# Antibody contacts on a nuclear transport factor 2 family protein

A glutamate projects from the first helix of the target, a nuclear transport factor 2 family protein from *Undibacterium*, toward the heavy chain of an antibody Fv. Around it lie small nonpolar residues, a histidine and several charged side chains, with a strand and a loop flanking the helix.

Target: MEHAEKVALIQRYLDEYQAFHLVGMLDCLHEQVHFQYIANGSVQVSTEGKDAFRQLAEGSAGLFSARQQTITDLREEGDVMHADIAFRGTLAQATPDGLQAGTEIQLQGRSEFRFQDGCILSVSEIIG

Starting antibody: VH: EVQLVQSGAEVKKPGASVKVSCKASGYNVLSFYYHWVRQAPGQGLEWMGRIRLKSGLTNYAQKFQGRVTMTRDTSISTAYMELSRLRSDDTAVYYCAREPTPYWGQGTLVTVSS VL: QSVLTQPPSVSEAPRQRVTISCSGSSSKFGNLNIHWYQQLPGKAPKLLIYYNRYRSAGVSDRFSGSKSGTSASLAISGLQSEDEADYYCAALDSGGTGAVFGGGTKLTVL

HC and LC mark residues of the antibody's heavy and light chains, numbered sequentially along each chain. All structures and binding outcomes here are computational estimates, and none has been measured. Each round is made from the running best and compared with it.

## The helical glutamate

Round 1 tests HC R98->S, and predicted affinity falls sharply. The arginine, at the base of CDR-H3, forms a salt bridge with that glutamate, target E5. Serine is short and neutral, and the variant cannot be placed reliably on the target.

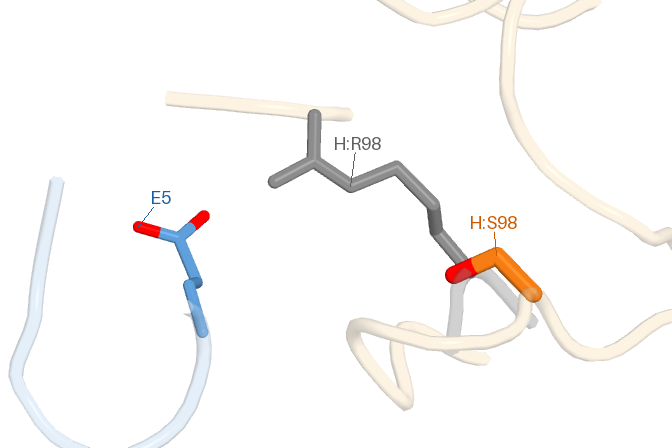
HC R98->S beside target E5, with the old side chain in gray, the new one in orange and the target in blue. Each close-up shows one of several predicted models, with close polar atoms joined by dashes; the text goes by what most predictions agree on, which may be fewer bonds.

In round 2, HC R98->G also brings a large drop in computed binding. Glycine offers E5 no side chain, and the model again finds no dependable arrangement. Both results suggest that the salt bridge helps anchor the antibody.

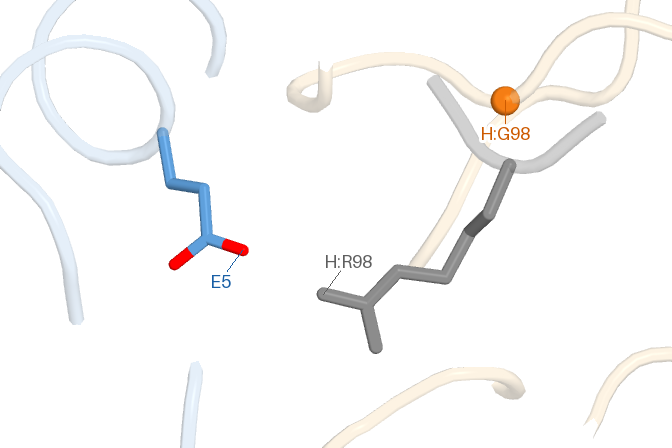
HC R98->G with target E5.

## The light-chain tyrosines

LC Y54->K, in round 3, is predicted to weaken binding greatly. This CDR-L2 tyrosine rests against target H3 and hydrogen-bonds to the backbone of target L74. Lysine exchanges a flat ring for a flexible, charged chain, and the resulting complex is too uncertain to show which change matters.

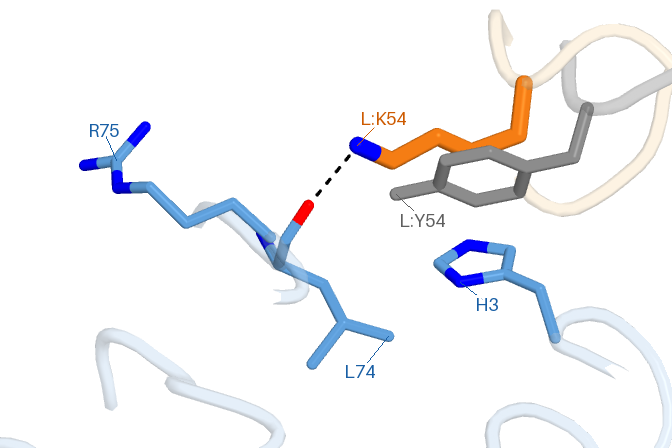
LC Y54->K with target H3, L74 and R75.

With LC Y50->W in round 4, predicted affinity decreases steeply. The framework tyrosine lies across target H3, A4 and V7, hydrogen-bonding to H3 and the A4 backbone. Tryptophan is larger and lacks the hydroxyl, so it may fit this surface poorly, although no trustworthy structure is available to check.

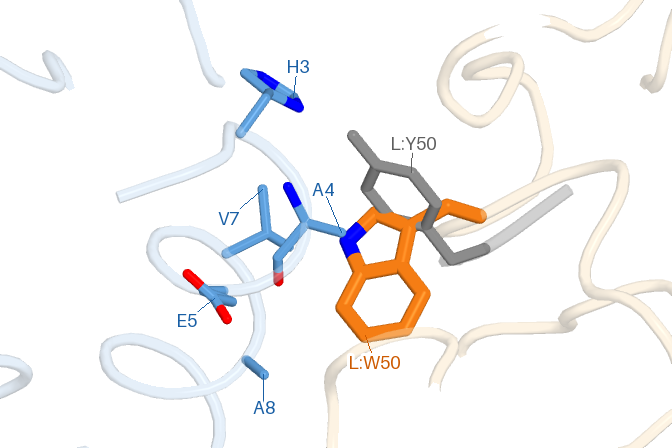
LC Y50->W, laid onto the earlier design's pose, with target H3, A4, E5, V7 and A8.

Round 5 introduces LC Y54->F, and predicted binding is essentially unchanged. The ring still meets target H3, the hydrogen bond to L74 disappears, and HC Y27 gains contact with target E5. Set beside the lysine result, this suggests that the ring matters more than its hydroxyl. The starting design remains the running best.

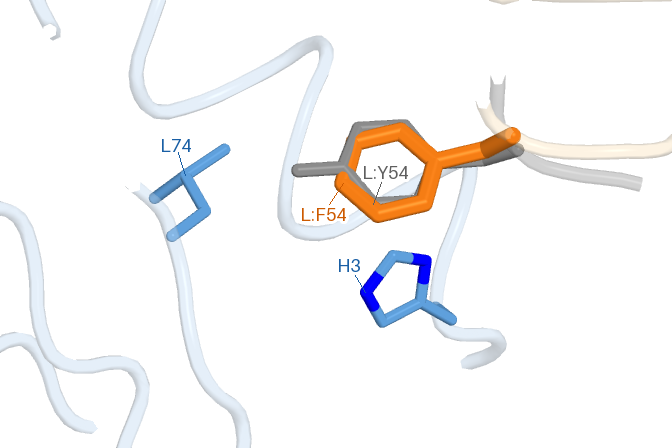
LC Y54->F with target H3 and L74.

## The helix's near end and the adjoining strand

Computed binding goes up in round 6, with HC P102->V. The CDR-H3 proline has no consistent target contact, and valine only grazes target A4. Elsewhere, HC Y27 reaches target M1, and an unfavorable approach between HC K54 and target K50 disappears. The benefit may therefore be indirect, arising from a loop freed of proline's constraint. The substitution is carried forward.

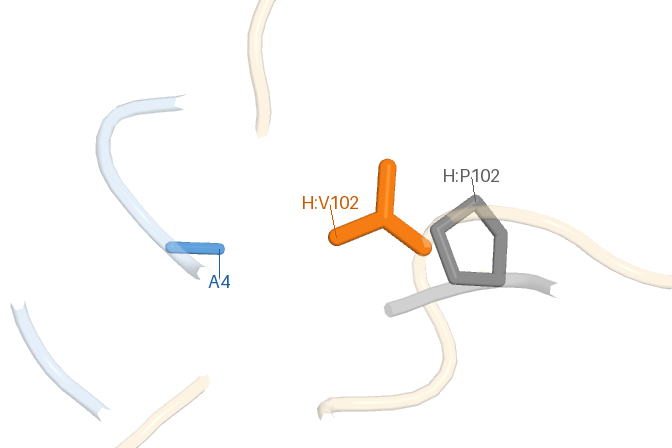
HC P102->V with target A4.

For HC Y103->M, in round 7, predicted binding is greatly reduced. The tyrosine lies against target E2 and hydrogen-bonds to it, whereas methionine keeps no lasting contact. The antibody shifts, and HC Y27 leaves target M1. A rigid ring bearing a hydrogen-bond donor seems to suit this glutamate better than a flexible nonpolar chain.

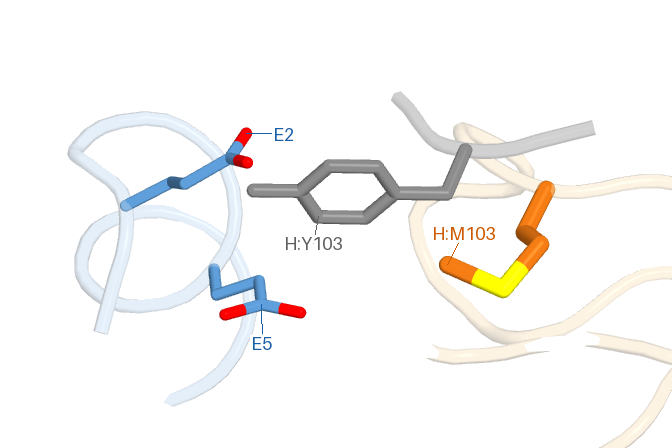
HC Y103->M with target E2 and E5.

Round 8 combines LC Y50->F/R53->Q, and predicted affinity falls a long way. Phenylalanine cannot make the tyrosine's hydrogen bond to target H3, and glutamine cannot make the arginine's salt bridge to target D73 on the strand. The binding mode becomes uncertain, and the loss cannot be assigned to either substitution alone.

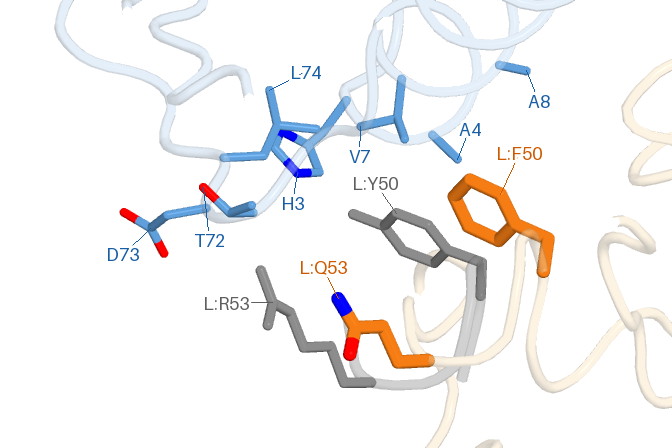
LC Y50->F/R53->Q with target H3, A4, V7, A8, T72, D73 and L74.

HC R98->D is predicted to weaken binding in round 9. The salt bridge gives way to a negative charge close to target E5, and HC Y27 loses both its M1 contact and its hydrogen bond to E5. Losing the bridge plausibly contributes, but the contacts do not explain why the fall is milder than with serine or glycine, tested on the starting design.

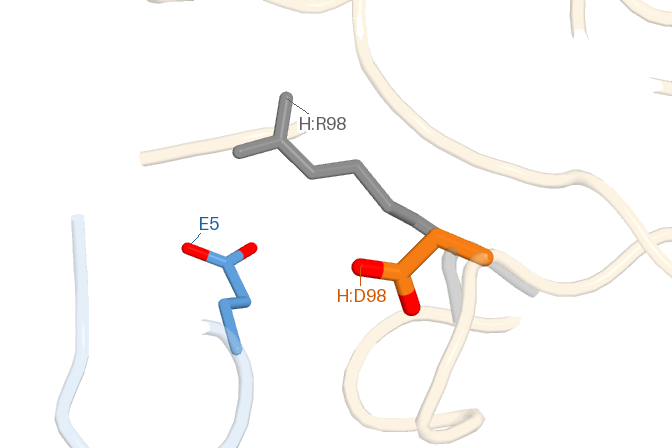
HC R98->D with target E5.

## CDR-H1 at the N-terminus and the target loop

Round 10 makes HC Y27->I, and predicted affinity stays about level. The tyrosine touches target M1 and hydrogen-bonds to E5 and the E2 backbone. Isoleucine maintains none of these contacts, which suggests that they contribute little overall. The running best keeps its tyrosine.

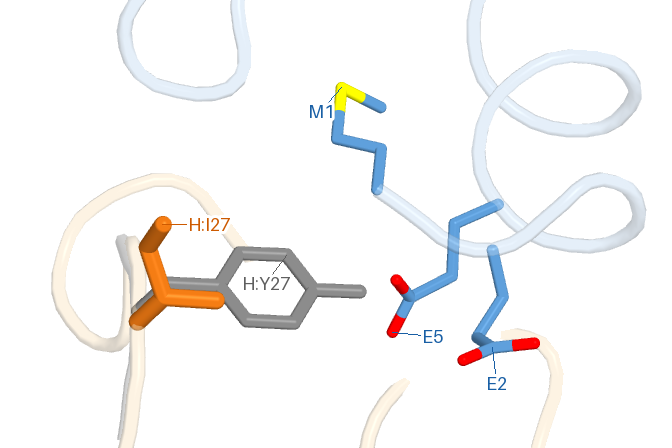
HC Y27->I with target M1, E2 and E5.

Predicted affinity increases with HC N28->G in round 11. Asparagine sits against target D117 and G118 and hydrogen-bonds to the G118 backbone. Glycine merely brushes these residues, and HC K54 returns to the vicinity of target K50. The contacts do not account for the gain, though glycine may let the two loops meet with less strain. It joins the running best.

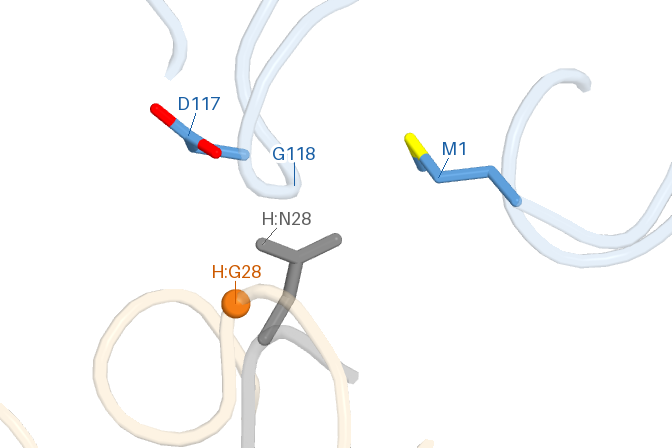
HC N28->G with target M1, D117 and G118.

In round 12, HC G28->I sends computed binding sharply down. Isoleucine loses even glycine's light contact, and its neighbors rearrange. HC Y27 and V29 meet target G118, and HC F32 meets A8. However, HC Y27 loses its bond to the E2 backbone, and HC S31 loses its D117 backbone bond and G118 contact. A bulky, branched residue apparently disturbs how this loop sits.

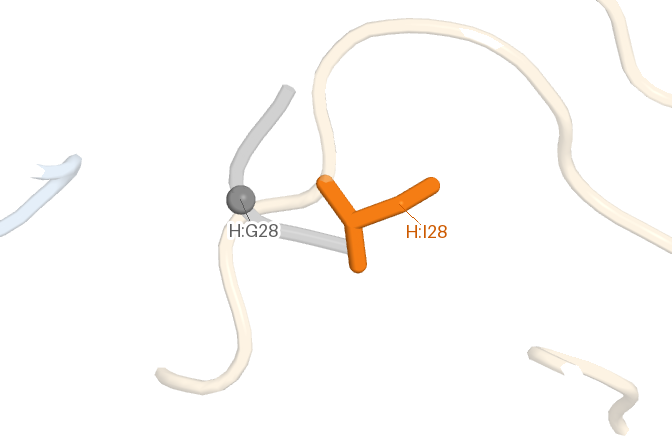
HC G28->I, with the old binder laid onto the new pose and no target residue near enough to draw.

Round 13 pairs HC F32->Y/LC Y54->D, and predicted binding is severely reduced. HC F32 nestles among target M1, E5 and G118, while LC Y54 covers H3 and L74. The variant adds a hydroxyl to the first ring, replaces the second with a carboxylate near target D73, and yields no credible placement. The earlier lysine result makes the lost ring a suspect, but the two effects are not separated.

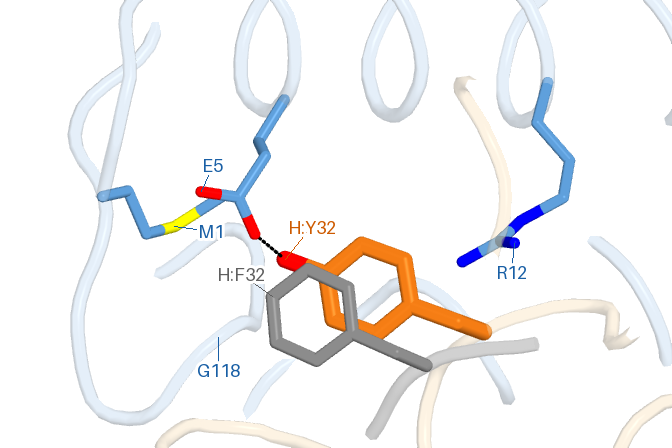
HC F32->Y with target M1, E5, R12 and G118.

## CDR-H3 along the helix face

With HC P100->H in round 14, predicted affinity falls substantially. Proline fits against target A4, E5 and A8, and histidine retains only A8. A new salt bridge between HC E99 and target R12 fails to compensate. The alanines present a shallow surface that probably leaves little room for a larger ring.

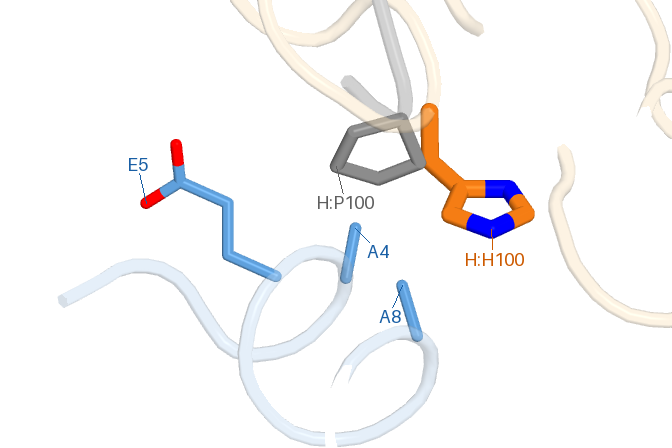
HC P100->H with target A4, E5 and A8.

HC P100->W/V102->Y, in round 15, is predicted to weaken binding considerably. Tryptophan holds none of proline's contacts. Tyrosine settles against target E2, where valine only skimmed E2 and A4, and the bridge from HC E99 to target R12 appears again. Excess bulk at HC 100 would agree with the histidine result, although the tyrosine may share responsibility.

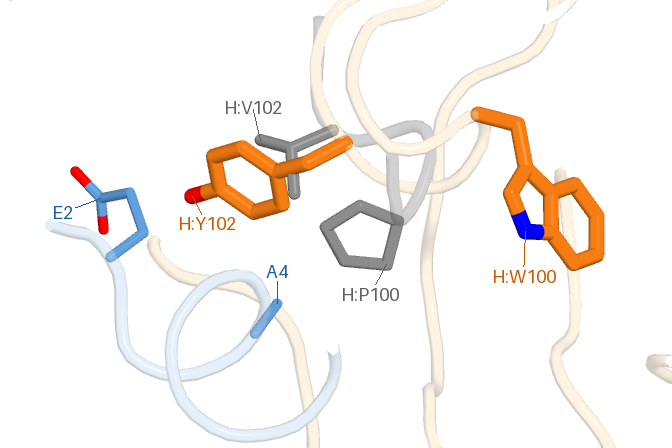
HC P100->W/V102->Y, with the old binder laid onto the new pose, beside target E2 and A4.

Computed binding goes down with HC R98->H in round 16. Histidine touches target E5 and hydrogen-bonds to it, but the salt bridge is gone. HC Y27 releases target M1, E2 and E5, while HC E99 pairs with R12. Shorter and usually neutral, histidine appears to be an incomplete substitute for arginine.

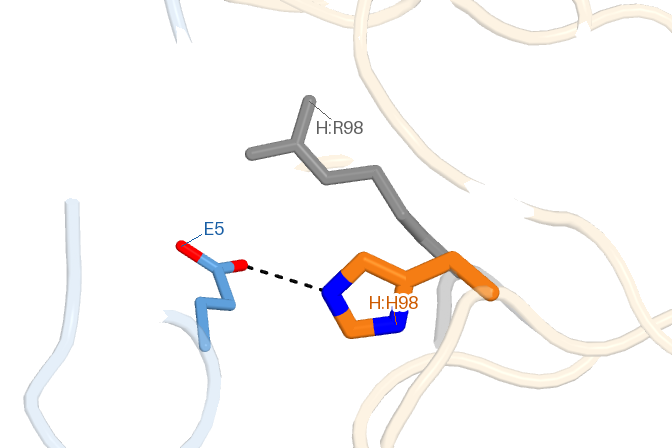
HC R98->H with target E5.

Round 17 tests HC P100->G/LC S94->I, and predicted affinity rises strongly. Glycine only lightly touches target A4, E5 and A8, which proline lay against. In CDR-L3, serine's faint contact with target D15 is lost, and isoleucine finds no regular partner. LC Y54 leaves target H3, but R12 gains a backbone hydrogen bond with HC S31, along with close contact and a salt bridge with HC E99.

Glycine may allow CDR-H3 to engage R12 without crowding the helix. The bridge alone is an insufficient explanation, since it also forms in variants predicted to bind less well. Neither substitution is tested alone, and both are carried forward.

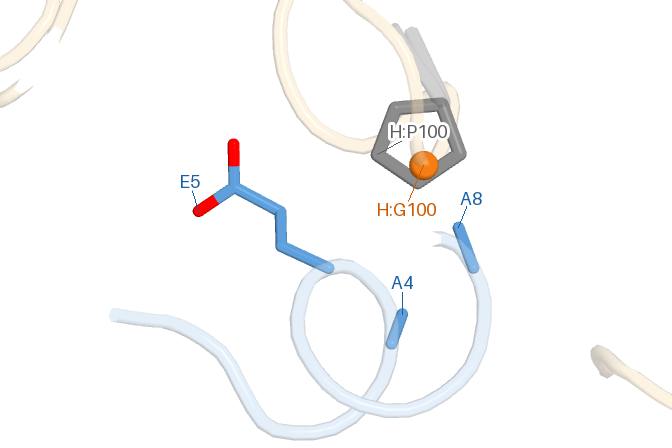
HC P100->G with target A4, E5 and A8.

## The assembled interface

The best design overall carries HC N28->G/P100->G/P102->V and LC S94->I. Its modelled interface is confident, and its predicted affinity is far above that of the start.

Final antibody: VH: EVQLVQSGAEVKKPGASVKVSCKASGYGVLSFYYHWVRQAPGQGLEWMGRIRLKSGLTNYAQKFQGRVTMTRDTSISTAYMELSRLRSDDTAVYYCAREGTVYWGQGTLVTVSS VL: QSVLTQPPSVSEAPRQRVTISCSGSSSKFGNLNIHWYQQLPGKAPKLLIYYNRYRSAGVSDRFSGSKSGTSASLAISGLQSEDEADYYCAALDIGGTGAVFGGGTKLTVL

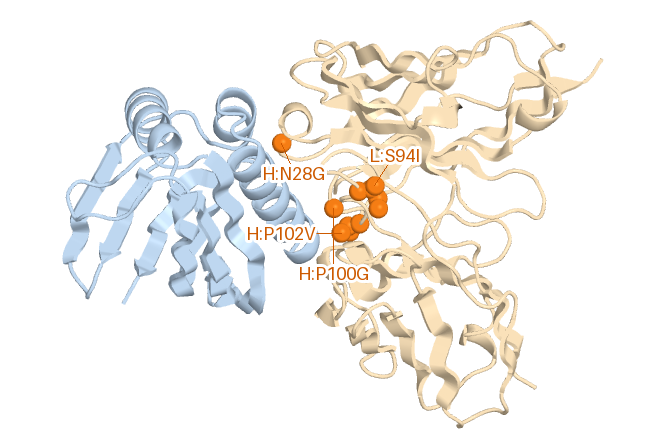
The final complex, with the target in pale blue, the binder in pale orange and side chains that differ from the start as orange spheres.

## What this target wants from a binder

The predictions favor a long, positive side chain opposite target E5: arginine at HC 98 outperforms every replacement tried. They also favor tyrosine at HC 103 against target E2, tyrosine at LC 50 over H3, A4 and V7, and an aromatic ring at LC 54 near L74. The salt bridges from LC R53 to target D73 and from HC E99 to target R12 belong to the favored design, as does HC F32, though their individual contributions are unresolved. The contacts of HC Y27 appear dispensable.

Where the loops approach the target closely, the predictions favor compact residues. These are glycine at HC 28, valine in place of proline at HC 102, and glycine at HC 100, the last tested only together with LC I94. They argue against bulk at HC 28 and HC 100, a larger ring at LC 50, methionine at HC 103, a charged residue at LC 54, and any loss of the arginine that faces target E5.